Q: The target is large ribosomal subunit protein uL24 from the Terrabacteria group.

Target sequence: MYIKKGDKVQVLSGKDRGKQGVVLRALPAENKVVVEGVSVVKKAVKPNAANQQGGIVSQEAPIDASNVNLVCPECGKVTRVGHEKDGKNKLRVCKKCGHKF

Starting minibinder: SYYFYRLLRELRRLMRRMRRLVRRIEGGDEEALDELEEVEYEADEIIVRLREAAREAGDPRARRIFRRYKNRYANLQREVMDAEYLYQ

The predicted pose of the binder on its target:
Amino acid sequence: MYIKKGDKVQVLSGKDRGKQGVVLRALPAENKVVVEGVSVVKKAVKPNAANQQGGIVSQEAPIDASNVNLVCPECGKVTRVGHEKDGKNKLRVCKKCGHKF
Amino acid sequence: SYYFYRLLRELRRLMRRMRRLVRRIEGGDEEALDELEEVEYEADEIIVRLREAAREAGDPRARRIFRRYKNRYANLQREVMDAEYLYQ
């Protein structure tokens, strides 16, 4: 999985198709991502040491990374990415403008 | 391959650190949140490289070990998410 926390993505399918959001969390072991404003569900949080009030919170559920594409930080277009090695590191390359990130 | 096992050693170190940080935030230590975010970011990169190294090694043992740790890390990341919900 090449999507990282902080990337902007667009949802490709499902009820949230067309929404764009920032990746709040990558789950590379599961090939999933958590995207701001996407797949929002409600969870009950019981009172605990960190939050003595508890209550109901809204949280973004993980979605399959195959269901999103990157939004290029340079040109702003929804794109797939290529890869380019820079020593030991792999850079992501926007297939529409060539920006490396 | 030595590279695969080096990456595995680093992943194990990061996972132990993440588990300690999770226990700290479950106990009310909000200061541990920032450190946990940094450690998780590093571990995410290691798991991606570990997957690639397992495939390149062509060794069934390396792939089996990777699958085991992939599942362990996935469970740990869900524990991290659950612990962070405590601060919502």
């Amino acid at each position: 999985m090449y999507i990282k926390k902080g990337d902007k993505v667009q949802v490709l399918s499902g009820k949230d198709r067309g929404k764009q959001g920032v990746v709040l969390r990558a789950l590379p072991a599961e090939n999933k991502v958590v995207v701001e404003g996407v797949s929002v569900v409600k969870k009950a949080v019981k009172p605990n040491a960190a939050n003595q009030q508890g209550g109901i919170v809204s949280q973004e559920a993980p979605i399959d990374a195959s269901n999103v594409n990157l939004v290029c930080p340079e040109c702003g277009k929804v794109t797939r990415v290529g890869h380019e090695k820079d020593g030991k590191n792999k850079l992501r390359v926007c297939k529409k403008c060539g920006h490396k990130f | 391959s030595y590279y695969f096992y080096r990456l595995l050693r680093e992943l194990r170190r990061l996972m132990r650190r993440m588990r300690r940080l999770v226990r700290r935030i479950e106990g009310g230590d909000e200061e541990a949140l920032d450190e946990l975010e940094e450690v998780e970011y590093e571990a995410d990169e290691i798991i991606v490289r570990l997957r690639e190294a397992a495939r390149e090694a062509g060794d069934p043992r390396a792939r089996r070990i990777f699958r085991r740790y992939k599942n362990r890390y996935a469970n740990l990341q869900r524990e991290v998410m659950d612990a962070e919900y405590l601060y919502q």

A: All structures and outcomes here are computed rather than measured, so read each effect on binding as a prediction.

Q: What do I25L and D82S do to the starting binder?

A: Predicted affinity increases, and this variant becomes the working design. Binder Ile25 only grazes target Ala50, while Asp82 forms a salt bridge with target Lys43. Neither replacement has a lasting contact, so the contacts don't explain the gain.

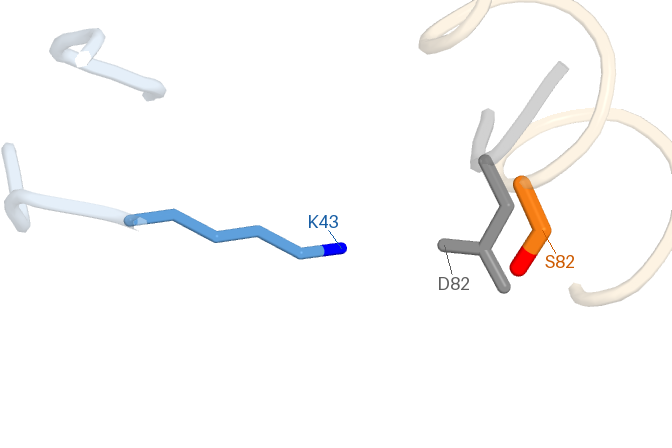
D82S is shown beside target Lys43, with the old side chain gray, the new one orange and target residues blue. Here and below, any dashes link polar atoms that lie close in one sampled model; only those that persist from model to model count as bonds in the text.

Q: What about D44E with Y85F?

A: The pair is predicted to impair binding and is dropped. In binder helix 2, Glu44 rests on target Pro28 as aspartate does. In helix 3, Tyr85 lies against target Gln59, and phenylalanine, lacking the hydroxyl, also reaches Lys43, Val45 and Val57. Broader packing evidently doesn't guarantee a gain, though either swap could be responsible.

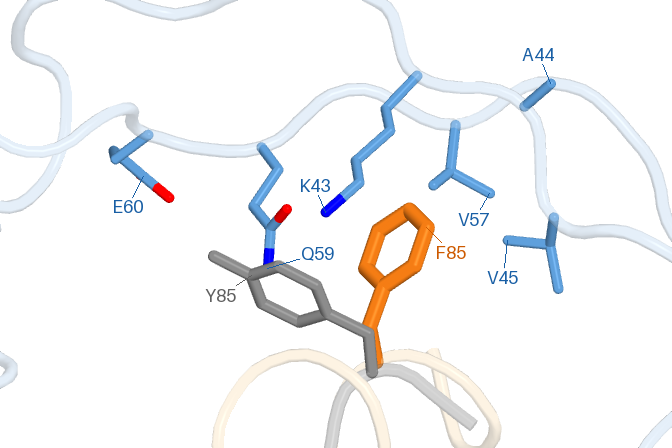
Y85F is shown with target Lys43, Val45, Val57 and Gln59.

Q: How does E40Q with Y85H fare?

A: Predicted affinity decreases sharply. Binder Glu40's salt bridge with target Arg25 becomes a hydrogen bond, while His85 keeps the contact with target Gln59 and adds Val57. Elsewhere, binder Ile47 leaves target Pro28, Glu52 loses its bridge to target Lys90, and Gln77 loses its bond to the target's Ala26 backbone. The cost may come from this wider loosening.

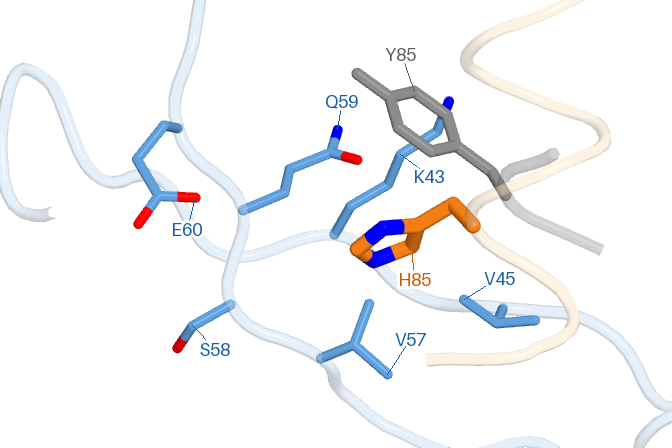
Y85H appears near target Val57 and Gln59.

Q: And E84V with Y85A?

A: Predicted affinity is about the same, and the working design stays. Binder Glu84 gives up its salt bridge with target Arg25, which valine hardly reaches. Ala85 only brushes target Val45 and Gln59, in place of tyrosine's packing on Gln59. This suggests that neither original side chain is essential.

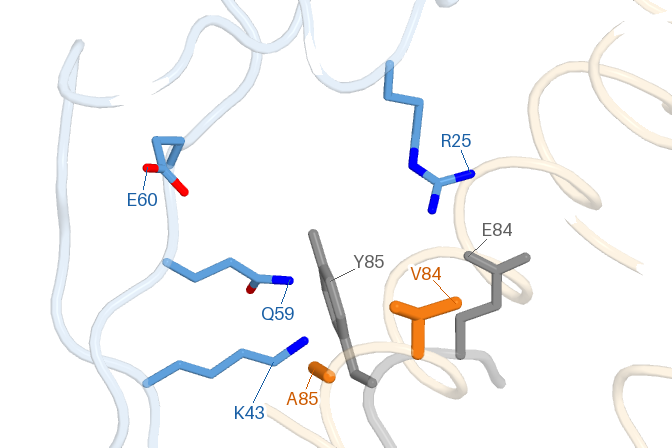
Y85A and E84V are drawn with target Arg25, Lys43 and Gln59.

Q: What happens with E37Y and E52T?

A: The variant is roughly level by the score and isn't adopted. Binder Glu37's salt bridge with target Lys5 gives way to tyrosine packing and a backbone hydrogen bond, while Thr52 loses the bridge to target Lys90. Binder Glu40 now pairs with target Lys5 and leans on Arg25, which may compensate.

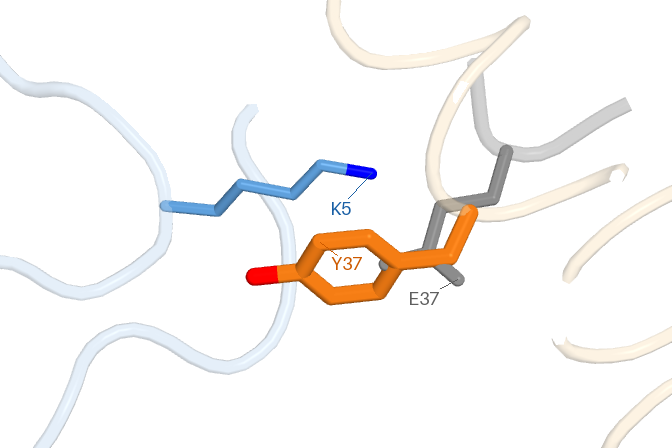
E37Y is shown beside target Lys5.

Q: What comes of D44M with E84D?

A: These swaps are expected to reduce affinity greatly. In the working design, Asp44 sits against target Pro28 and Glu84 pairs with target Arg25. The variant can't be placed reliably on the target, so its contacts, and the reason for the drop, are unknown.

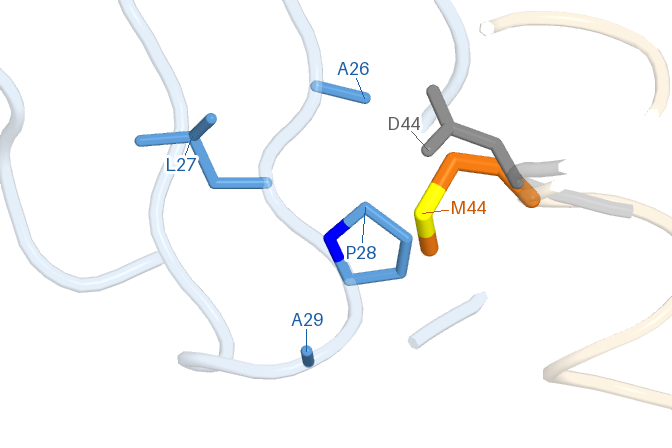
D44M, with the variant laid onto the earlier design's pose, is shown near target Ala26, Leu27, Pro28 and Ala29.

Q: How about R51G and Q88N?

A: Expected affinity hardly moves, so neither is kept. Glycine removes binder Arg51's hydrogen bond to the backbone of target Pro28. At the binder's end, Asn88 loses glutamine's faint contacts with target Asn51 and Gln59. A new hydrogen bond from binder Tyr85 to target Gln59 may offset the losses.

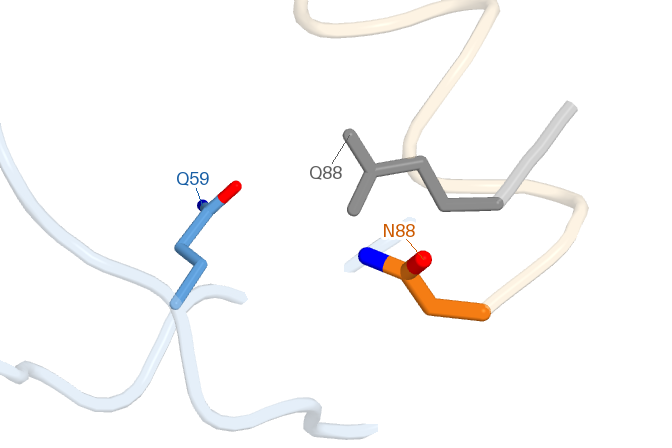
Q88N appears with target Gln59.

Q: What do D34E and Y85L do?

A: They are predicted to improve binding, and both join the working design. Binder position 34 has no stable target contact with either side chain. Leu85 extends tyrosine's contact with target Gln59 to Lys43, Val45 and Val57, and its branched hydrocarbon plausibly suits those valines. Phenylalanine reaches the same residues in an inferior variant, however, so shape or the accompanying swaps must also matter.

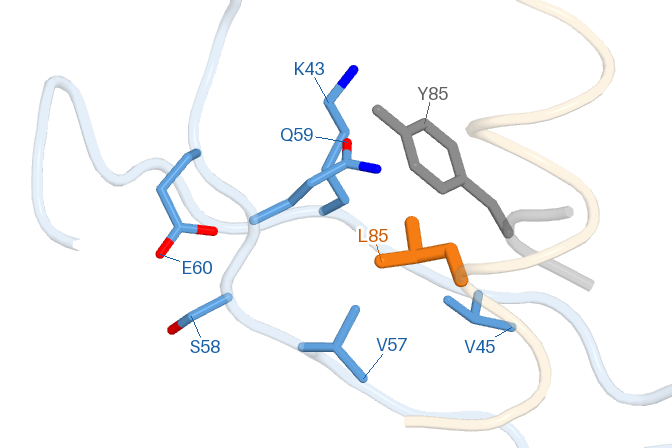
Y85L is shown among target Lys43, Val45, Val57 and Gln59.

Q: And A74L with L86A?

A: This variant is far inferior by the score. Binder Ala74 rests on target Glu30, and leucine also reaches Ala29. Shortening binder Leu86 reduces its packing on target Asn48 to a light touch. Binder Ile47 and Arg51 move from target Pro28 to Ala29, and binder Glu45 loses a salt bridge with target Lys4. Added bulk at position 74 may shift the binder, though the swaps can't be separated.

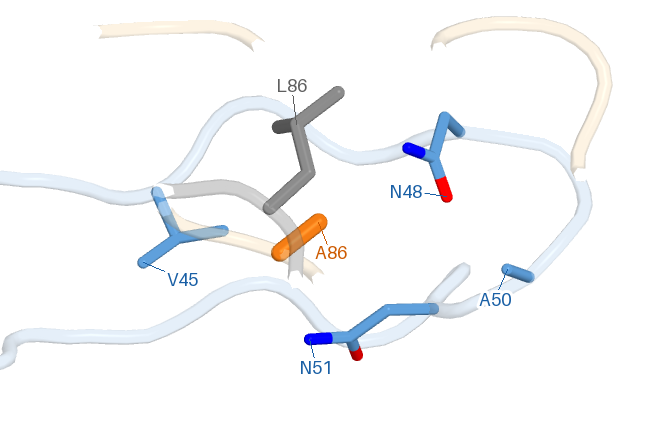
L86A is drawn with target Val45, Asn48, Ala50 and Asn51.

Q: What is the effect of Q77S with R78K?

A: Predicted affinity decreases steeply. Binder Gln77 hydrogen-bonds to the backbone of target Ala26 and lies against Leu27, whereas the shorter serine just grazes Leu27. Lys78 keeps arginine's charge but not its salt bridge with target Glu30. Reach and geometry seem to matter along this part of helix 3.

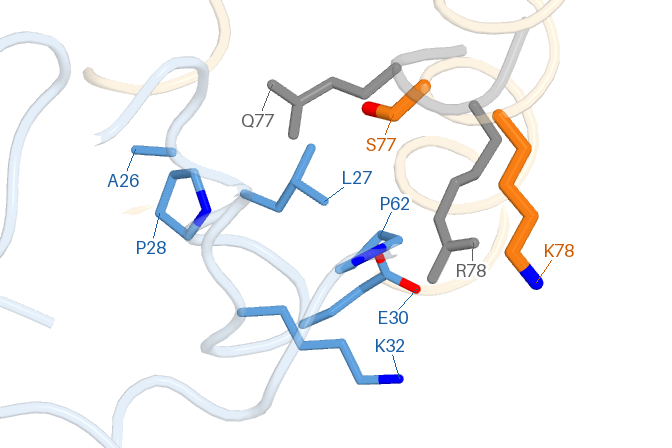
R78K and Q77S appear with target Ala26, Leu27, Glu30 and Lys32.

Q: How do E45Q and M81H fare?

A: They are predicted to impair binding severely. Neutral Gln45 loses the binder's salt bridge with target Lys4. Binder Met81 nestles against target Arg25, Leu27 and Pro62, but histidine turns to target Gln59, packing and hydrogen-bonding there. A polar ring is probably a poor substitute for a flexible, nonpolar chain on that patch.

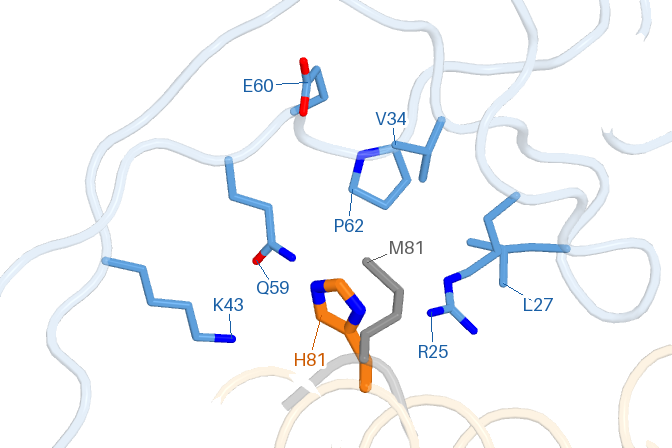
M81H is shown with target Arg25, Leu27, Gln59 and Pro62.

Q: What if E45Q comes with R78Q?

A: That variant is inferior by the score. Neither glutamine holds on to the target, so the bridges to target Lys4 and Glu30 both vanish, and binder Gln77 loses its backbone bond to target Ala26. Removing binder Arg78 also ends a close approach to the positive charge of target Lys32, but any relief apparently falls short of the losses.

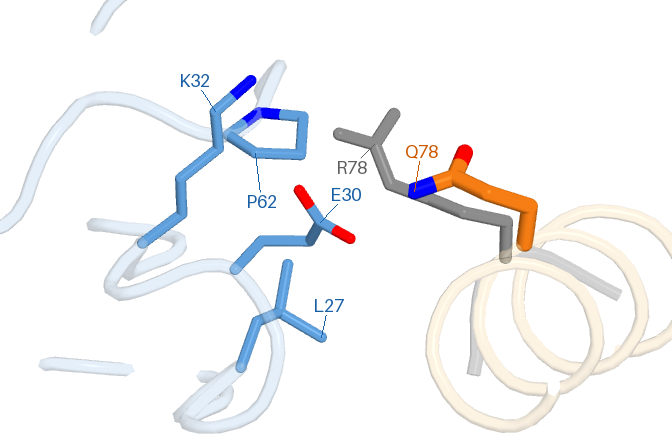
R78Q is drawn near target Glu30 and Lys32.

Q: What about E40W and K70Y?

A: Expect them to reduce affinity substantially. Binder Trp40 lies on target Arg25 and Leu27, replacing glutamate's salt bridge with Arg25. Binder Tyr70 keeps lysine's contact with target Ala29 and adds Glu30. Meanwhile, binder Ile47 slides from target Pro28 to Ala29 and the bridge to target Lys4 breaks, suggesting that the rings disturb how the helices sit.

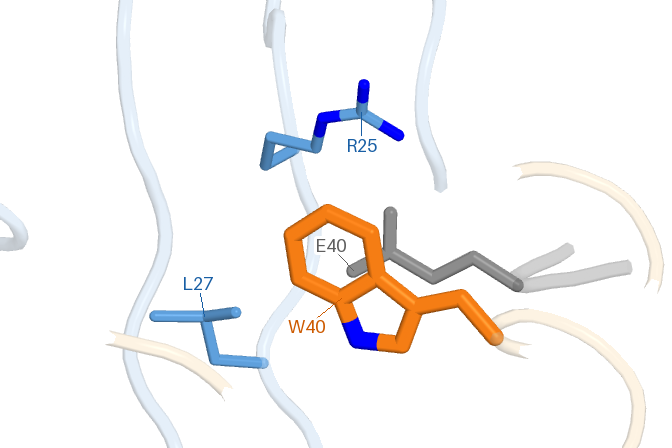
E40W appears beside target Arg25 and Leu27.

Q: And M81F with Y87F?

A: There is a large decrease in predicted affinity. Binder Phe87 touches target Ala50 as tyrosine does, but Phe81 leaves methionine's patch of target Arg25, Leu27 and Pro62 for Val34 and Gln59. Binder Leu85 also comes off target Lys43 and Val45. Both rings at position 81 abandon the same patch, so flexibility may matter as well as nonpolar character.

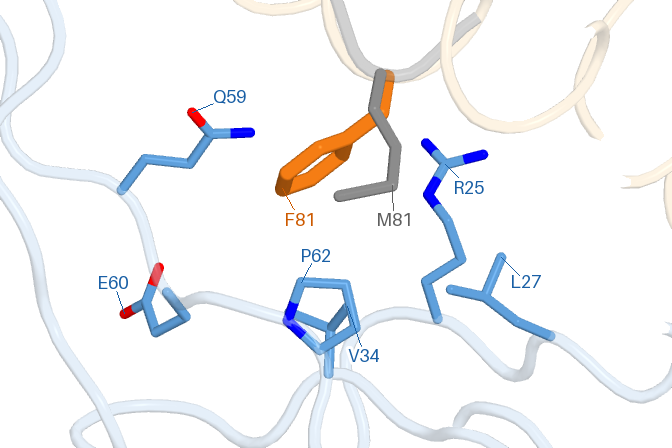
M81F is shown among target Arg25, Leu27, Val34, Gln59 and Pro62.

Q: What does E37Y do alongside Y73W?

A: The combination is predicted to impair binding. Binder Glu37 lies against target Lys5 and pairs with its charge, whereas this tyrosine only skims target Arg25. Binder position 73 scarcely reaches target Ala29 with either ring. The bridge to target Lys4 and binder Gln77's backbone bond also go. Since E37Y appears in an earlier neutral variant, context probably matters.

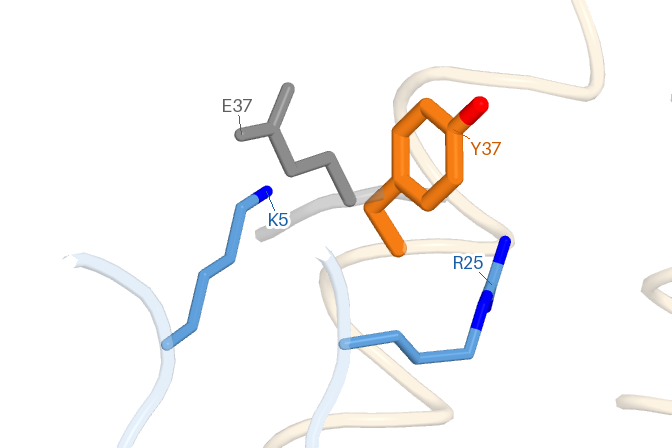
E37Y is drawn with target Lys5 and Arg25.

Q: How about E37L with V80L?

A: Predicted affinity decreases. Binder Leu37 gives up glutamate's packing and salt bridge with target Lys5 and merely brushes Arg25. Binder Leu80 settles against that arginine, which valine hardly reaches, while Leu85 loses target Val45. The new packing seemingly doesn't repay what is lost.

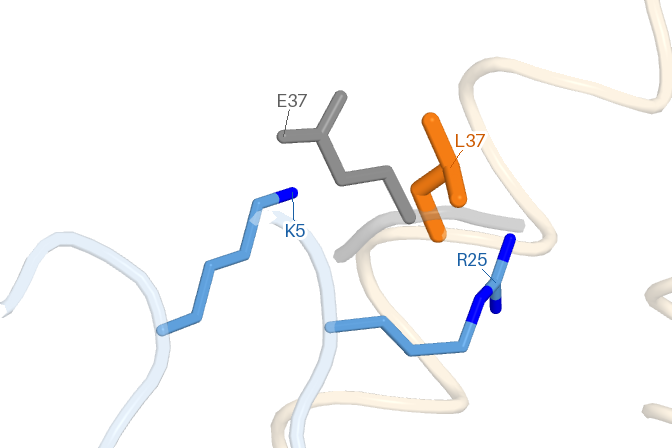
E37L appears near target Lys5 and Arg25.

Q: What does G28A do alone?

A: Predicted binding is essentially unchanged, and the swap isn't kept. In a binder loop, Gly28 skims target Ala49 and Ala50, and alanine, with its added methyl, rests on Ala50. Binder Glu40 gains packing on target Arg25, but Glu45 loses target Lys4 and Leu86 loses target Asn48, so the changes may cancel.

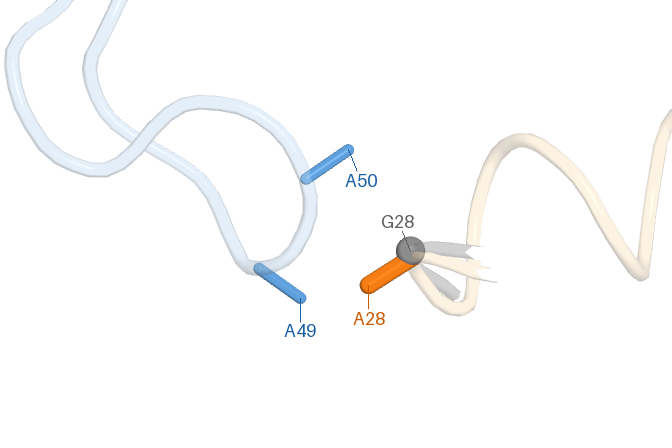
G28A is shown beside target Ala49 and Ala50.

Q: What happens with K70F and Y87W?

A: By the score, the variant is markedly inferior. Binder Trp87 keeps tyrosine's contact with target Ala50, while Phe70 extends lysine's contact with target Ala29 to Pro28. Binder Asp44 and Ile47 both lose that proline, and the bridge to target Lys4 breaks. The ring at position 70 may crowd helix 2 out of place.

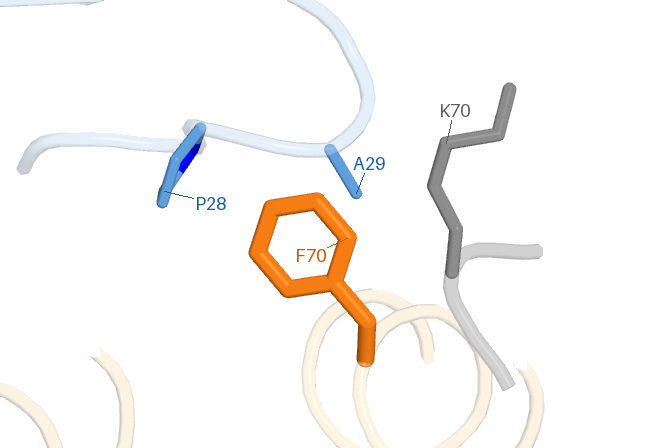
K70F is drawn with target Pro28 and Ala29.

Q: And D44N alone?

A: It is expected to enhance affinity and enters the working design. Binder Asn44 keeps aspartate's packing on target Pro28 and adds a hydrogen bond to the backbone of Ala26, while binder Glu40 gains packing on target Arg25. The gain belongs to this single swap. A likely reason is that an amide can donate a hydrogen bond to a backbone carbonyl, which a similarly sized carboxylate cannot.

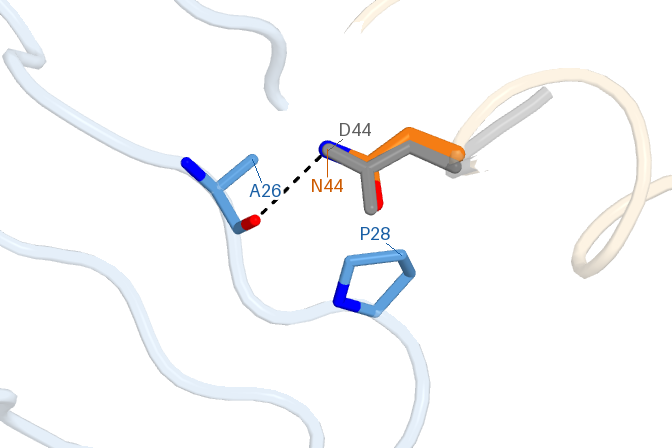
D44N appears with target Ala26 and Pro28.

Q: Which design is best overall?

A: The working design carrying I25L, D34E, D44N, D82S and Y85L. It is far superior to the start by the score, and its interface is predicted with confidence.

Final sequence: SYYFYRLLRELRRLMRRMRRLVRRLEGGDEEALEELEEVEYEANEIIVRLREAAREAGDPRARRIFRRYKNRYANLQREVMSAELLYQ

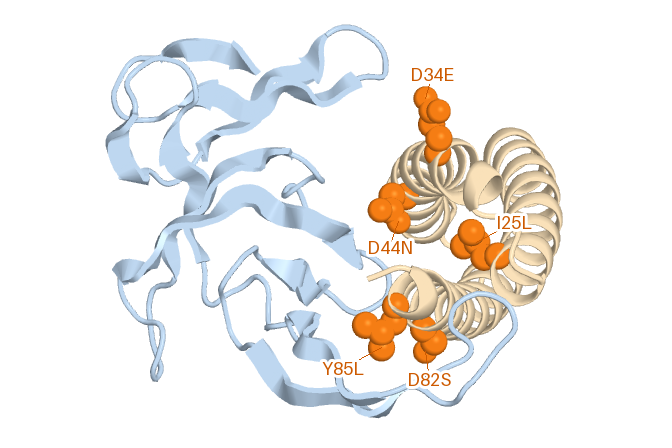
The whole final complex shows the target in pale blue, the binder in pale orange and the side chains that differ from the start as orange spheres.

Q: What does this target want from a binder?

A: The predictions favor binder helices 2 and 3 seated closely around the target stretch from Arg25 to Glu30. Amides at binder positions 44 and 77 bond to the backbone of target Ala26, nonpolar Ile47 rests on target Pro28, and flexible Met81 covers target Arg25, Leu27 and Pro62. Binder Leu85 adds aliphatic packing on target Val45 and Val57.

They also favor complementary charges: binder Glu37, Glu40 and Glu45 facing target Lys5, Arg25 and Lys4, and binder Arg78 facing target Glu30. The salt bridges from binder positions 52, 82 and 84 appear dispensable.

They disfavor rings at binder positions 40, 70 and 81, added bulk at 74, and shorter side chains at 77, 78 and 86. Those cautions come from paired swaps and remain inferences, while the clearest support is for asparagine at binder position 44.